# Substitutions in a nanobody designed against a Litoreibacter ArsR-family regulator

The target was an ArsR-family transcriptional regulator from Litoreibacter.

Target sequence: MKTFDDSTLTLVQAASAYAALGSEQRLSLLRTLTRAGDKGMNIGALGEATGLSGANLTHHLKILAHAGLIKQTRQGRSTICAMADYATFKRLNDFLLAECCADLEGHEHG

Starting nanobody, numbered sequentially along the chain: QVQLVETGGGLVQPGGSLRLSCTASGFDFEDHMMNWVRQAPGKGLEWLSGIFPLLGPTYYADSVKGRFTISRDNAKNTLYLQMNSLQPDDTAVYFCAKGNPIKDIIIGDLDGMDYWGQGTQVTVSS

Predicted starting complex, target first:
Amino acid sequence: MKTFDDSTLTLVQAASAYAALGSEQRLSLLRTLTRAGDKGMNIGALGEATGLSGANLTHHLKILAHAGLIKQTRQGRSTICAMADYATFKRLNDFLLAECCADLEGHEHG
Amino acid sequence: QVQLVETGGGLVQPGGSLRLSCTASGFDFEDHMMNWVRQAPGKGLEWLSGIFPLLGPTYYADSVKGRFTISRDNAKNTLYLQMNSLQPDDTAVYFCAKGNPIKDIIIGDLDGMDYWGQGTQVTVSS
Repeated sequence: MKTFDDSTLTLVQAASAYAALGSEQRLSLLRTLTRAGDKGMNIGALGEATGLSGANLTHHLKILAHAGLIKQTRQGRSTICAMADYATFKRLNDFLLAECCADLEGHEHG
Repeated sequence: QVQLVETGGGLVQPGGSLRLSCTASGFDFEDHMMNWVRQAPGKGLEWLSGIFPLLGPTYYADSVKGRFTISRDNAKNTLYLQMNSLQPDDTAVYFCAKGNPIKDIIIGDLDGMDYWGQGTQVTVSS
């Protein structure tokens, strides 16, 4: 039962998460953070790498963080941004593919 | 009005387990980061764990990683903390705290939490 699986997203959750990805600026931020790896980047460096700054940059980071697609931690006086872990992105992908794989498991009707 | 009510605290022996619950009302629970924070006697506040809205990734302080598990049930507006392998230095008042949606969502940032419950006492002693 997919409704009993904590990793299963509702349609509303999935739509909101995919909407967070649906921006050229937010995709640029995510691609930059992918290159930075687990150590991440401070907000200033991220802005320089993407050409975003000020309130516009923090607005997009807030959308990504609220969706759980990036994580932000404090390191000294800096805020470090990094990609969320792989499991987070797998939940989105599994949402789209859930019906594709159901028949491959095969046991329920045999 | 925003309300957060913690339950499930109590006295437990070392090595034991407890499950804390936090029932939320007065806001759209599923859209907010939720956190557990504790305060041991004579100590400051220590962030323990947070769970994000939407996709719901979870994060833990190093002091509790592997022993504590945060979860949420959005249908019941309830946040949970499963605490295993409890030790005497886990003795504290445990608070549920709501993330402020206007501020940056920074893991472990106490200043980013706008509403707090009254707390529930957890005591670990033989």

None of these binders was made or assayed; all structures and binding effects are predictions.

## F52S

Binder Phe52, in CDR2, lay against target Gly68. The predicted affinity of F52S came out far behind that of the parent sequence (the best design so far, here the starting one). No reliable pose emerged, possibly because serine was too short to reach this surface.

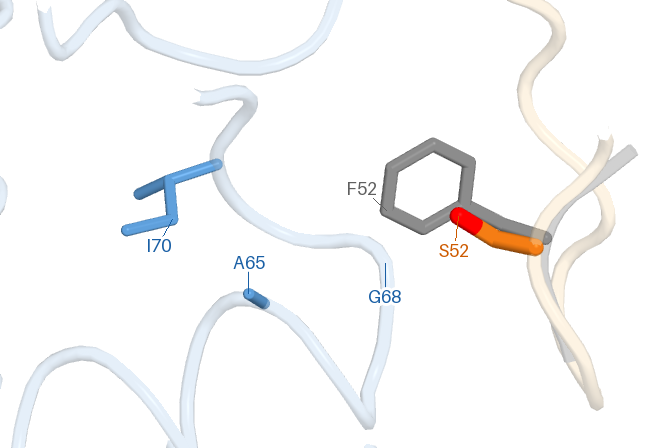
F52S near target Ala65, Gly68 and Ile70, with the old side chain gray, the new one orange and target residues blue. Only one of the repeated predictions is pictured each time, with dashes for its possible hydrogen bonds; some don't hold up in repeat predictions, and the text doesn't count them.

## I106D

Binder Ile106, in CDR3, contacted target Gln72, Thr73 and Thr79. I106D yielded a binder predicted to grip far less firmly. The complex could not be modelled confidently; a charged carboxylate was probably ill suited to packing against these target strands.

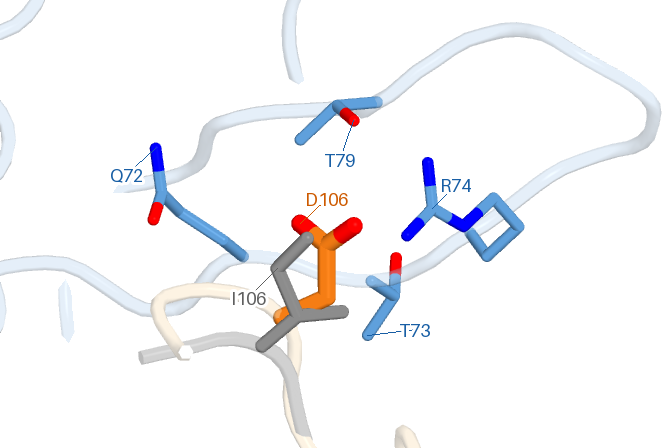
I106D overlaid on the parent pose, with target Gln72, Thr73, Arg74 and Thr79.

## P53S+D104T+D109G

Binder Pro53 rested on target His66, Asp104 grazed target Gln72, and Asp109 had no stable contact. With P53S+D104T+D109G, predicted binding suffered. The pose was uncertain, and no single substitution could be held responsible.

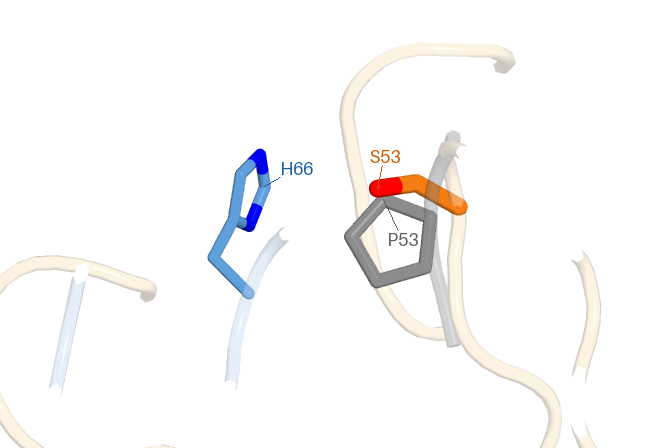
P53S beside target His66.

## I102D

The backbone of binder Ile102, in CDR3, hydrogen-bonded to target Lys62. The computed consequence of I102D was strengthened binding, and this variant became the parent sequence. Asp102 kept the same bond, so the contacts did not explain the gain. A polar side chain may have suited the lysine's surroundings better than a hydrophobic one.

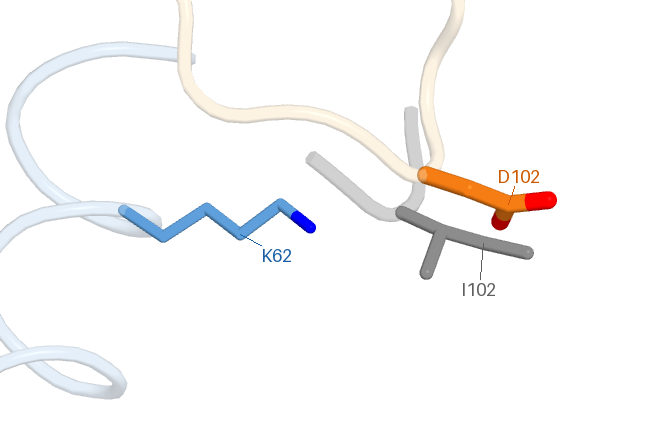
I102D beside target Lys62.

## P57S

Binder Pro57, in CDR2, touched target Gly68 and Thr88. Following P57S, predicted affinity decreased relative to the parent sequence. Ser57 hydrogen-bonded to target Thr88, which apparently did not make up for the packing or rigidity of the proline ring.

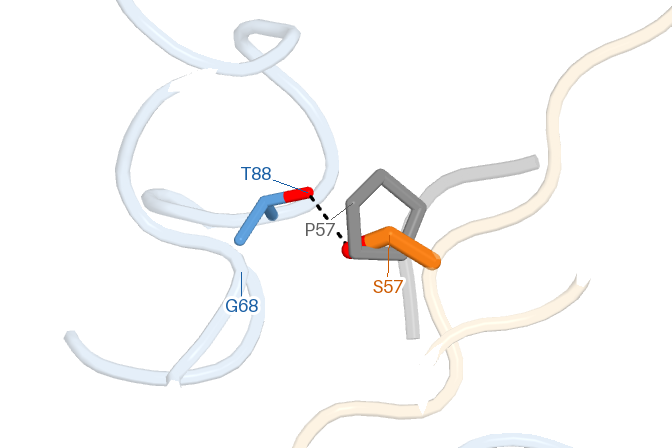
P57S with target Gly68 and Thr88.

## E30Q+F52I+I105N

Binder Glu30, in CDR1, had no lasting contact, Phe52 met target Ala65 and Gly68, and Ile105 met target Ala65 and His66. The modelled affinity of E30Q+F52I+I105N came out ahead, and all three substitutions were carried forward.

Ile52 still lay on target Gly68, whereas Gln30 and Asn105 only brushed the target. Binder Asp31 gained a hydrogen bond to target His66, and Ile107 lost contact with target Lys71. The benefit could not be assigned to one substitution.

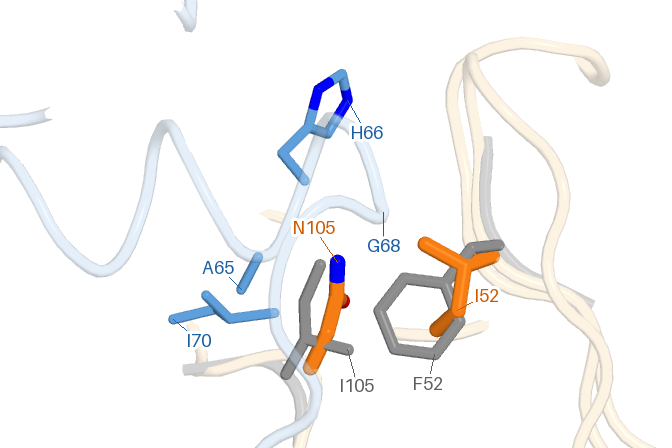
F52I and I105N with target Ala65, His66, Gly68 and Ile70.

## L55F

Binder Leu55, in CDR2, nestled among target Leu9, Ala17, Ala67, Leu69, Thr88 and Leu92, its backbone hydrogen-bonded to target Ala67 and Arg91. L55F yielded a binder expected to hold the target far less firmly. Phe55 kept most of these neighbours but neither bond, and binder Asp31, Leu54 and Pro57 also lost contacts. The ring was probably too bulky for the pocket and displaced the loop.

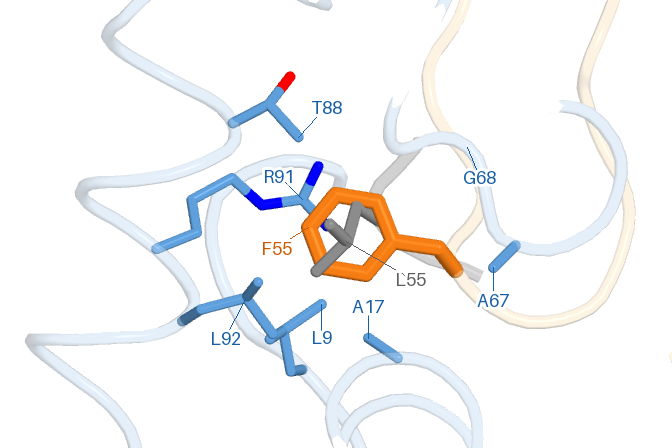
L55F among target Leu9, Ala17, Ala67, Thr88, Arg91 and Leu92.

## I52N

Binder Ile52 sat against target Gly68. With I52N, predicted binding improved, and the substitution joined the parent sequence. Asn52 hydrogen-bonded to the backbone of target Ala65 and His66, suggesting that its amide had the reach and polarity to engage the end of that helix. Binder Thr58 and Asn105 gained bonds to target Lys2 and Gln72, respectively, while binder Asp31, Pro53 and Leu54 lost contacts with target His66.

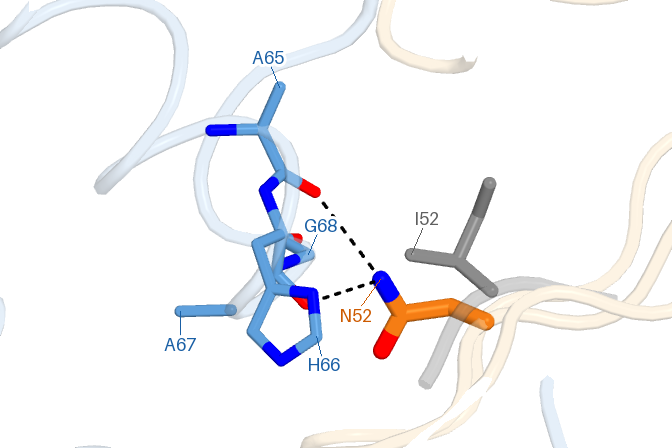
I52N with target Ala65, His66, Ala67 and Gly68.

## L54I

Binder Leu54, in CDR2, contacted target Gln13, Ser16, Ala17 and Ala67. The predicted consequence of L54I was stronger binding, and it was retained. Ile54 added target His66 to those contacts, and the binder's Pro53 backbone bonded to target Gln13, although binder Gly56 and Thr58 lost bonds to the target's N-terminal segment. The β-branched shape may have fitted better between the two target helices.

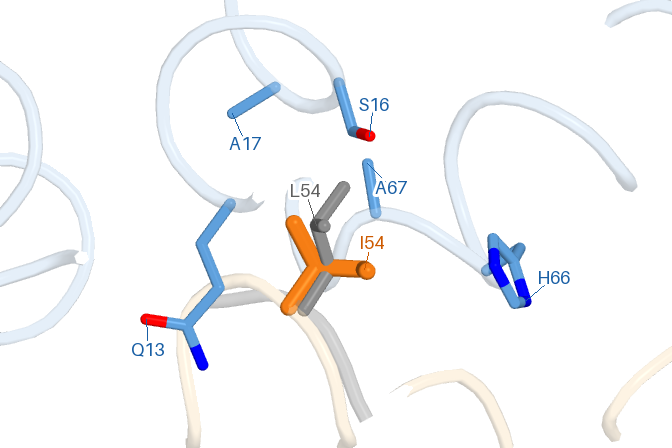
L54I with target Gln13, Ser16, Ala17, His66 and Ala67.

## Q30E

Binder Gln30 made no persistent contact with the target. Following Q30E, computed affinity was roughly maintained, and the parent sequence was kept. Glu30 likewise found no partner, which probably explained why its charge mattered little.

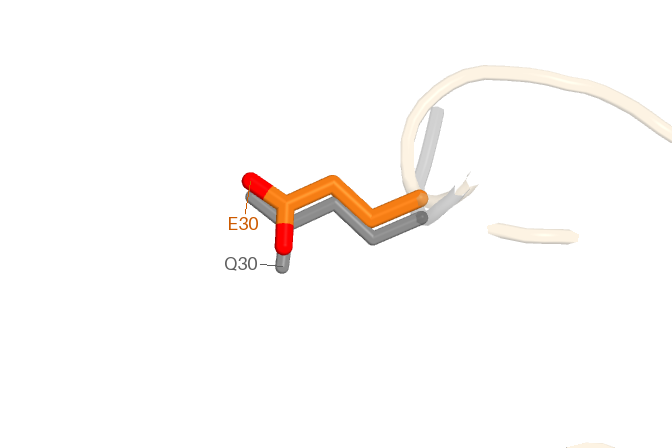
Q30E, with no target residue near enough to be drawn.

## P53D+N105S+I106M

Binder Pro53 bonded through its backbone to target Gln13, Asn105 touched target Ala65, and Ile106 lay on target Thr73, Arg74 and Thr79. The predicted affinity of P53D+N105S+I106M fell far behind that of the parent sequence.

Asp53 and Met106 preserved their predecessors' contacts, but Ser105 disengaged and binder Asn52 lost its bond to target Ala65. Greater loop flexibility may have contributed, although the three effects were not separable.

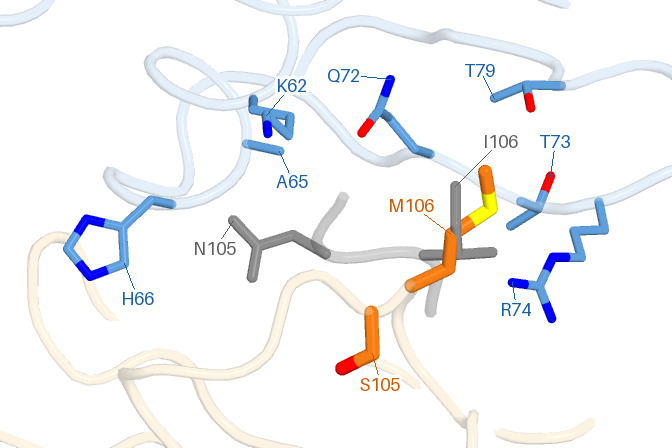
I106M and N105S with target Ala65, Gln72, Thr73, Arg74 and Thr79.

## D109Q

Binder Asp109, in CDR3, only skimmed target Arg74. D109Q yielded a binder modelled to grip about as firmly, and it was not adopted. Gln109 was equally peripheral, suggesting that attraction between the aspartate and the arginine had added little.

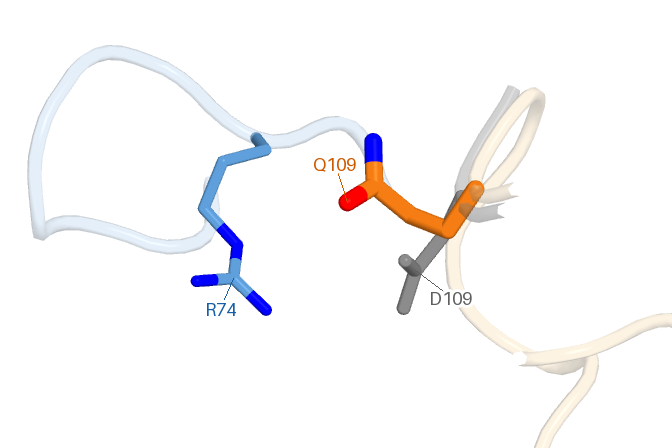
D109Q beside target Arg74.

## L55Q

Binder Leu55 occupied the largely hydrophobic pocket that included target Leu9, Leu69 and Leu92. With L55Q, predicted binding suffered greatly. No dependable pose was obtained, plausibly because burying an amide among nonpolar side chains was costly.

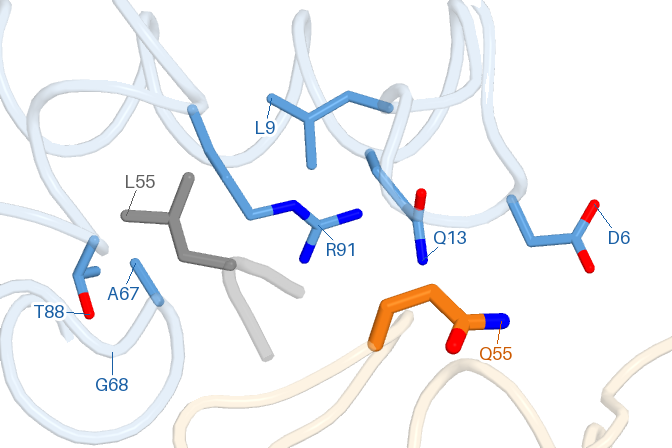
L55Q overlaid on the parent pose, with target Leu9, Gln13, Ala67, Thr88 and Arg91.

## L55I

Binder Leu55 also reached target Ala17 and shared a backbone hydrogen bond with target Ala67. The computed consequence of L55I was greatly weakened binding. Ile55 kept the bond to target Arg91 but lost the one to Ala67, along with packing against Ala17 and Leu92. Hydrophobicity alone seemed insufficient: branching nearer the backbone probably left the pocket partly unfilled.

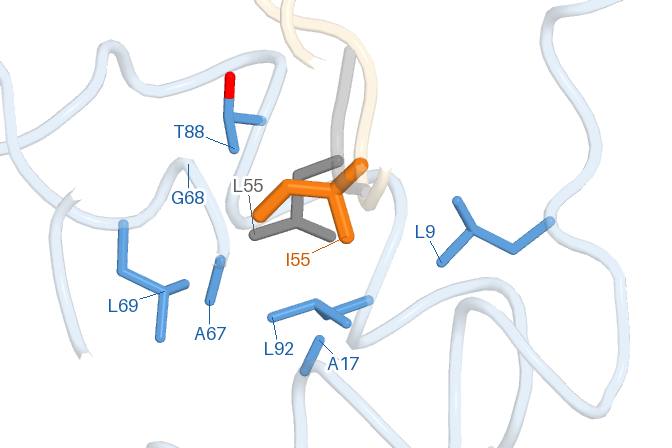
L55I among target Leu9, Ala17, Ala67, Leu69, Thr88 and Leu92.

## N52F+P57N+L110I

Binder Asn52 bonded to the backbone of target Ala65 and His66, Pro57 rested on target Gly68 and Thr88, and Leu110 had no regular partner. Following N52F+P57N+L110I, predicted affinity decreased sharply.

Phe52 touched target Ala65 without either bond, Asn57 hydrogen-bonded to target Thr88, and Ile110 stayed unengaged. Binder Ile54 also lost some packing. Removing the Asn52 amide and the proline were both plausible causes, given the single substitutions at those positions.

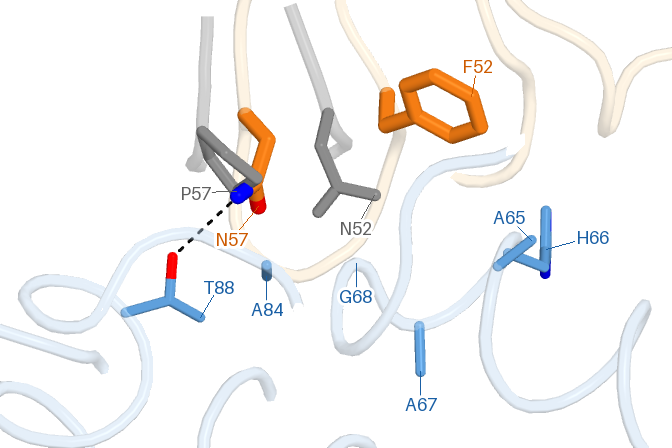
N52F and P57N with target Ala65, His66, Gly68 and Thr88.

## L55S

Binder Leu55 provided both pocket packing and backbone bonds to target Ala67 and Arg91. The modelled affinity of L55S came out far behind that of the parent sequence. The binder could not be placed with confidence; serine was presumably too small and polar for the pocket.

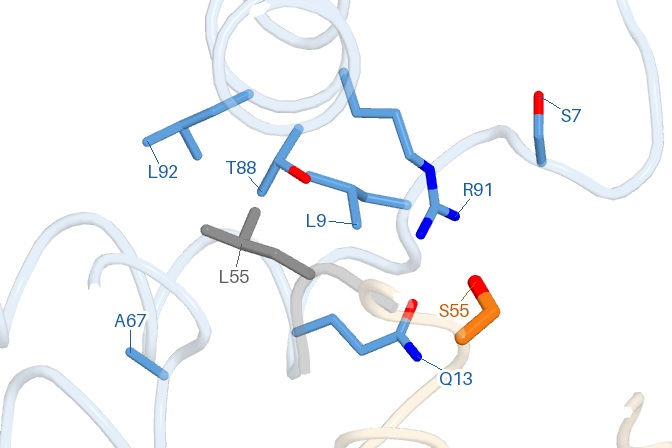
L55S overlaid on the parent pose, with target Leu9, Ala67, Thr88, Arg91 and Leu92.

## D102N

Binder Asp102 bonded through its backbone to target Lys62. D102N yielded a binder predicted to hold about as firmly, and the parent sequence was unchanged. Asn102 only grazed the lysine, suggesting that polarity mattered more here than negative charge or the bond itself.

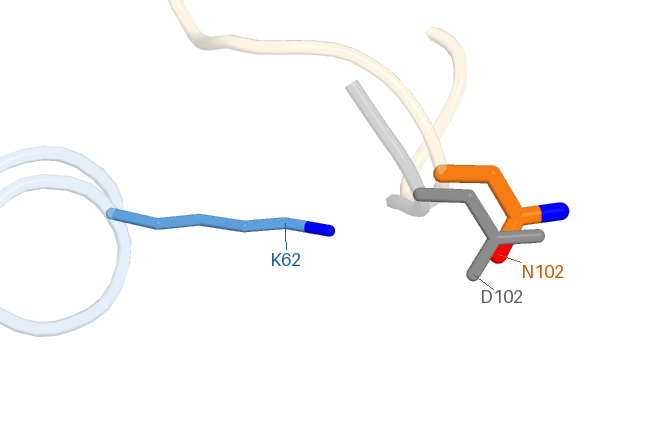
D102N beside target Lys62.

## I54V+P57N+N105D

Binder Ile54 bridged the target helices bearing Gln13 and His66, Pro57 contacted target Gly68 and Thr88, and Asn105 met target Ala65. With I54V+P57N+N105D, computed binding suffered.

Val54 traded packing on target Gln13 for a backbone bond, Asn57 bonded to target Thr88, and Asp105 made only glancing contacts. Binder Pro53 lost its bond to target Gln13, and Leu55 its contact with target Leu92. Loss of the proline may have contributed, as in P57S, but was not isolated.

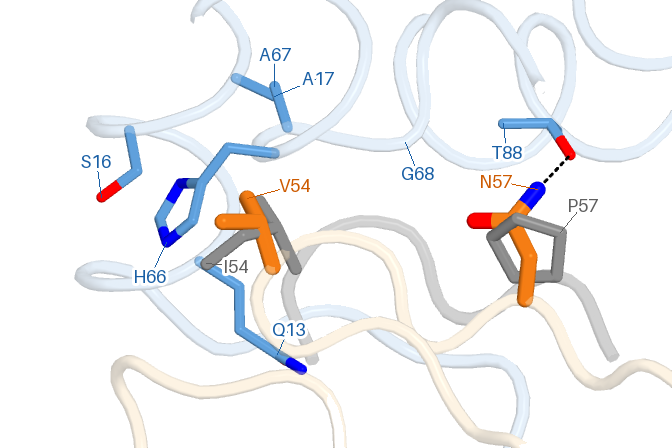
I54V and P57N with target Gln13, Ser16, Ala17, His66, Gly68 and Thr88.

## I54F+Y59H+D104E

Binder Ile54 touched target Gln13, Ser16, Ala17, His66 and Ala67; binder Tyr59 leaned on target Lys71, and Asp104 brushed target Gln72. The predicted consequence of I54F+Y59H+D104E was much weaker binding.

Phe54 lost both alanine contacts, His59 scarcely reached target Lys71, and Glu104 bonded to target His66. Binder Asn52, Pro53 and Leu55 each lost a hydrogen bond. The phenyl ring may have pushed CDR2 out of position, although the other substitutions could have shared responsibility.

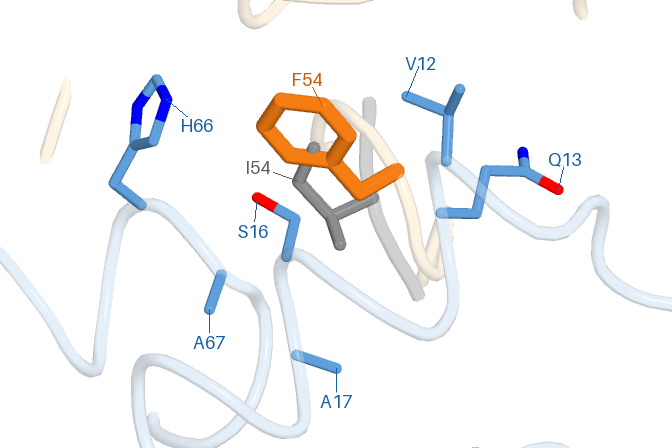
I54F with target Val12, Gln13, Ser16, Ala17, His66 and Ala67.

## Retained substitutions and target preferences

The best design carried E30Q+F52N+L54I+I102D+I105N. It was predicted to bind far better than the starting nanobody, with a confidently modelled interface.

Final sequence: QVQLVETGGGLVQPGGSLRLSCTASGFDFQDHMMNWVRQAPGKGLEWLSGINPILGPTYYADSVKGRFTISRDNAKNTLYLQMNSLQPDDTAVYFCAKGNPDKDNIIGDLDGMDYWGQGTQVTVSS

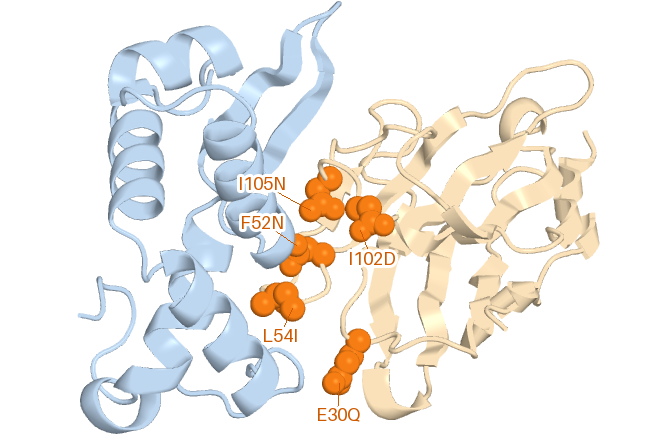
The whole final complex, with the target pale blue, the binder pale orange and side chains differing from the start as orange spheres.

The predictions favored an interface centered on CDR2. Binder Leu55 filled the target's hydrophobic pocket, where larger, polar and differently branched replacements all fared far worse. Around it, the preferred binder residues were Asn52 for bonding to the backbone of target Ala65 and His66, Ile54 for fitting between the helices, and Pro57 for packing against target Gly68 and Thr88. Binder Pro53 and Tyr59 also made contacts but were changed only in combinations.

In CDR3, the predictions favored hydrophobic Ile106 against the target strands, next to the backbone bond between binder Ile107 and target Gln72, and a polar Asp or Asn at binder position 102. Binder positions 30 and 109 accepted either an acid or an amide. The models argued against serine at binder positions 52 and 57, aspartate at 106, every replacement tried for Leu55 and, less certainly, an aromatic ring at 54.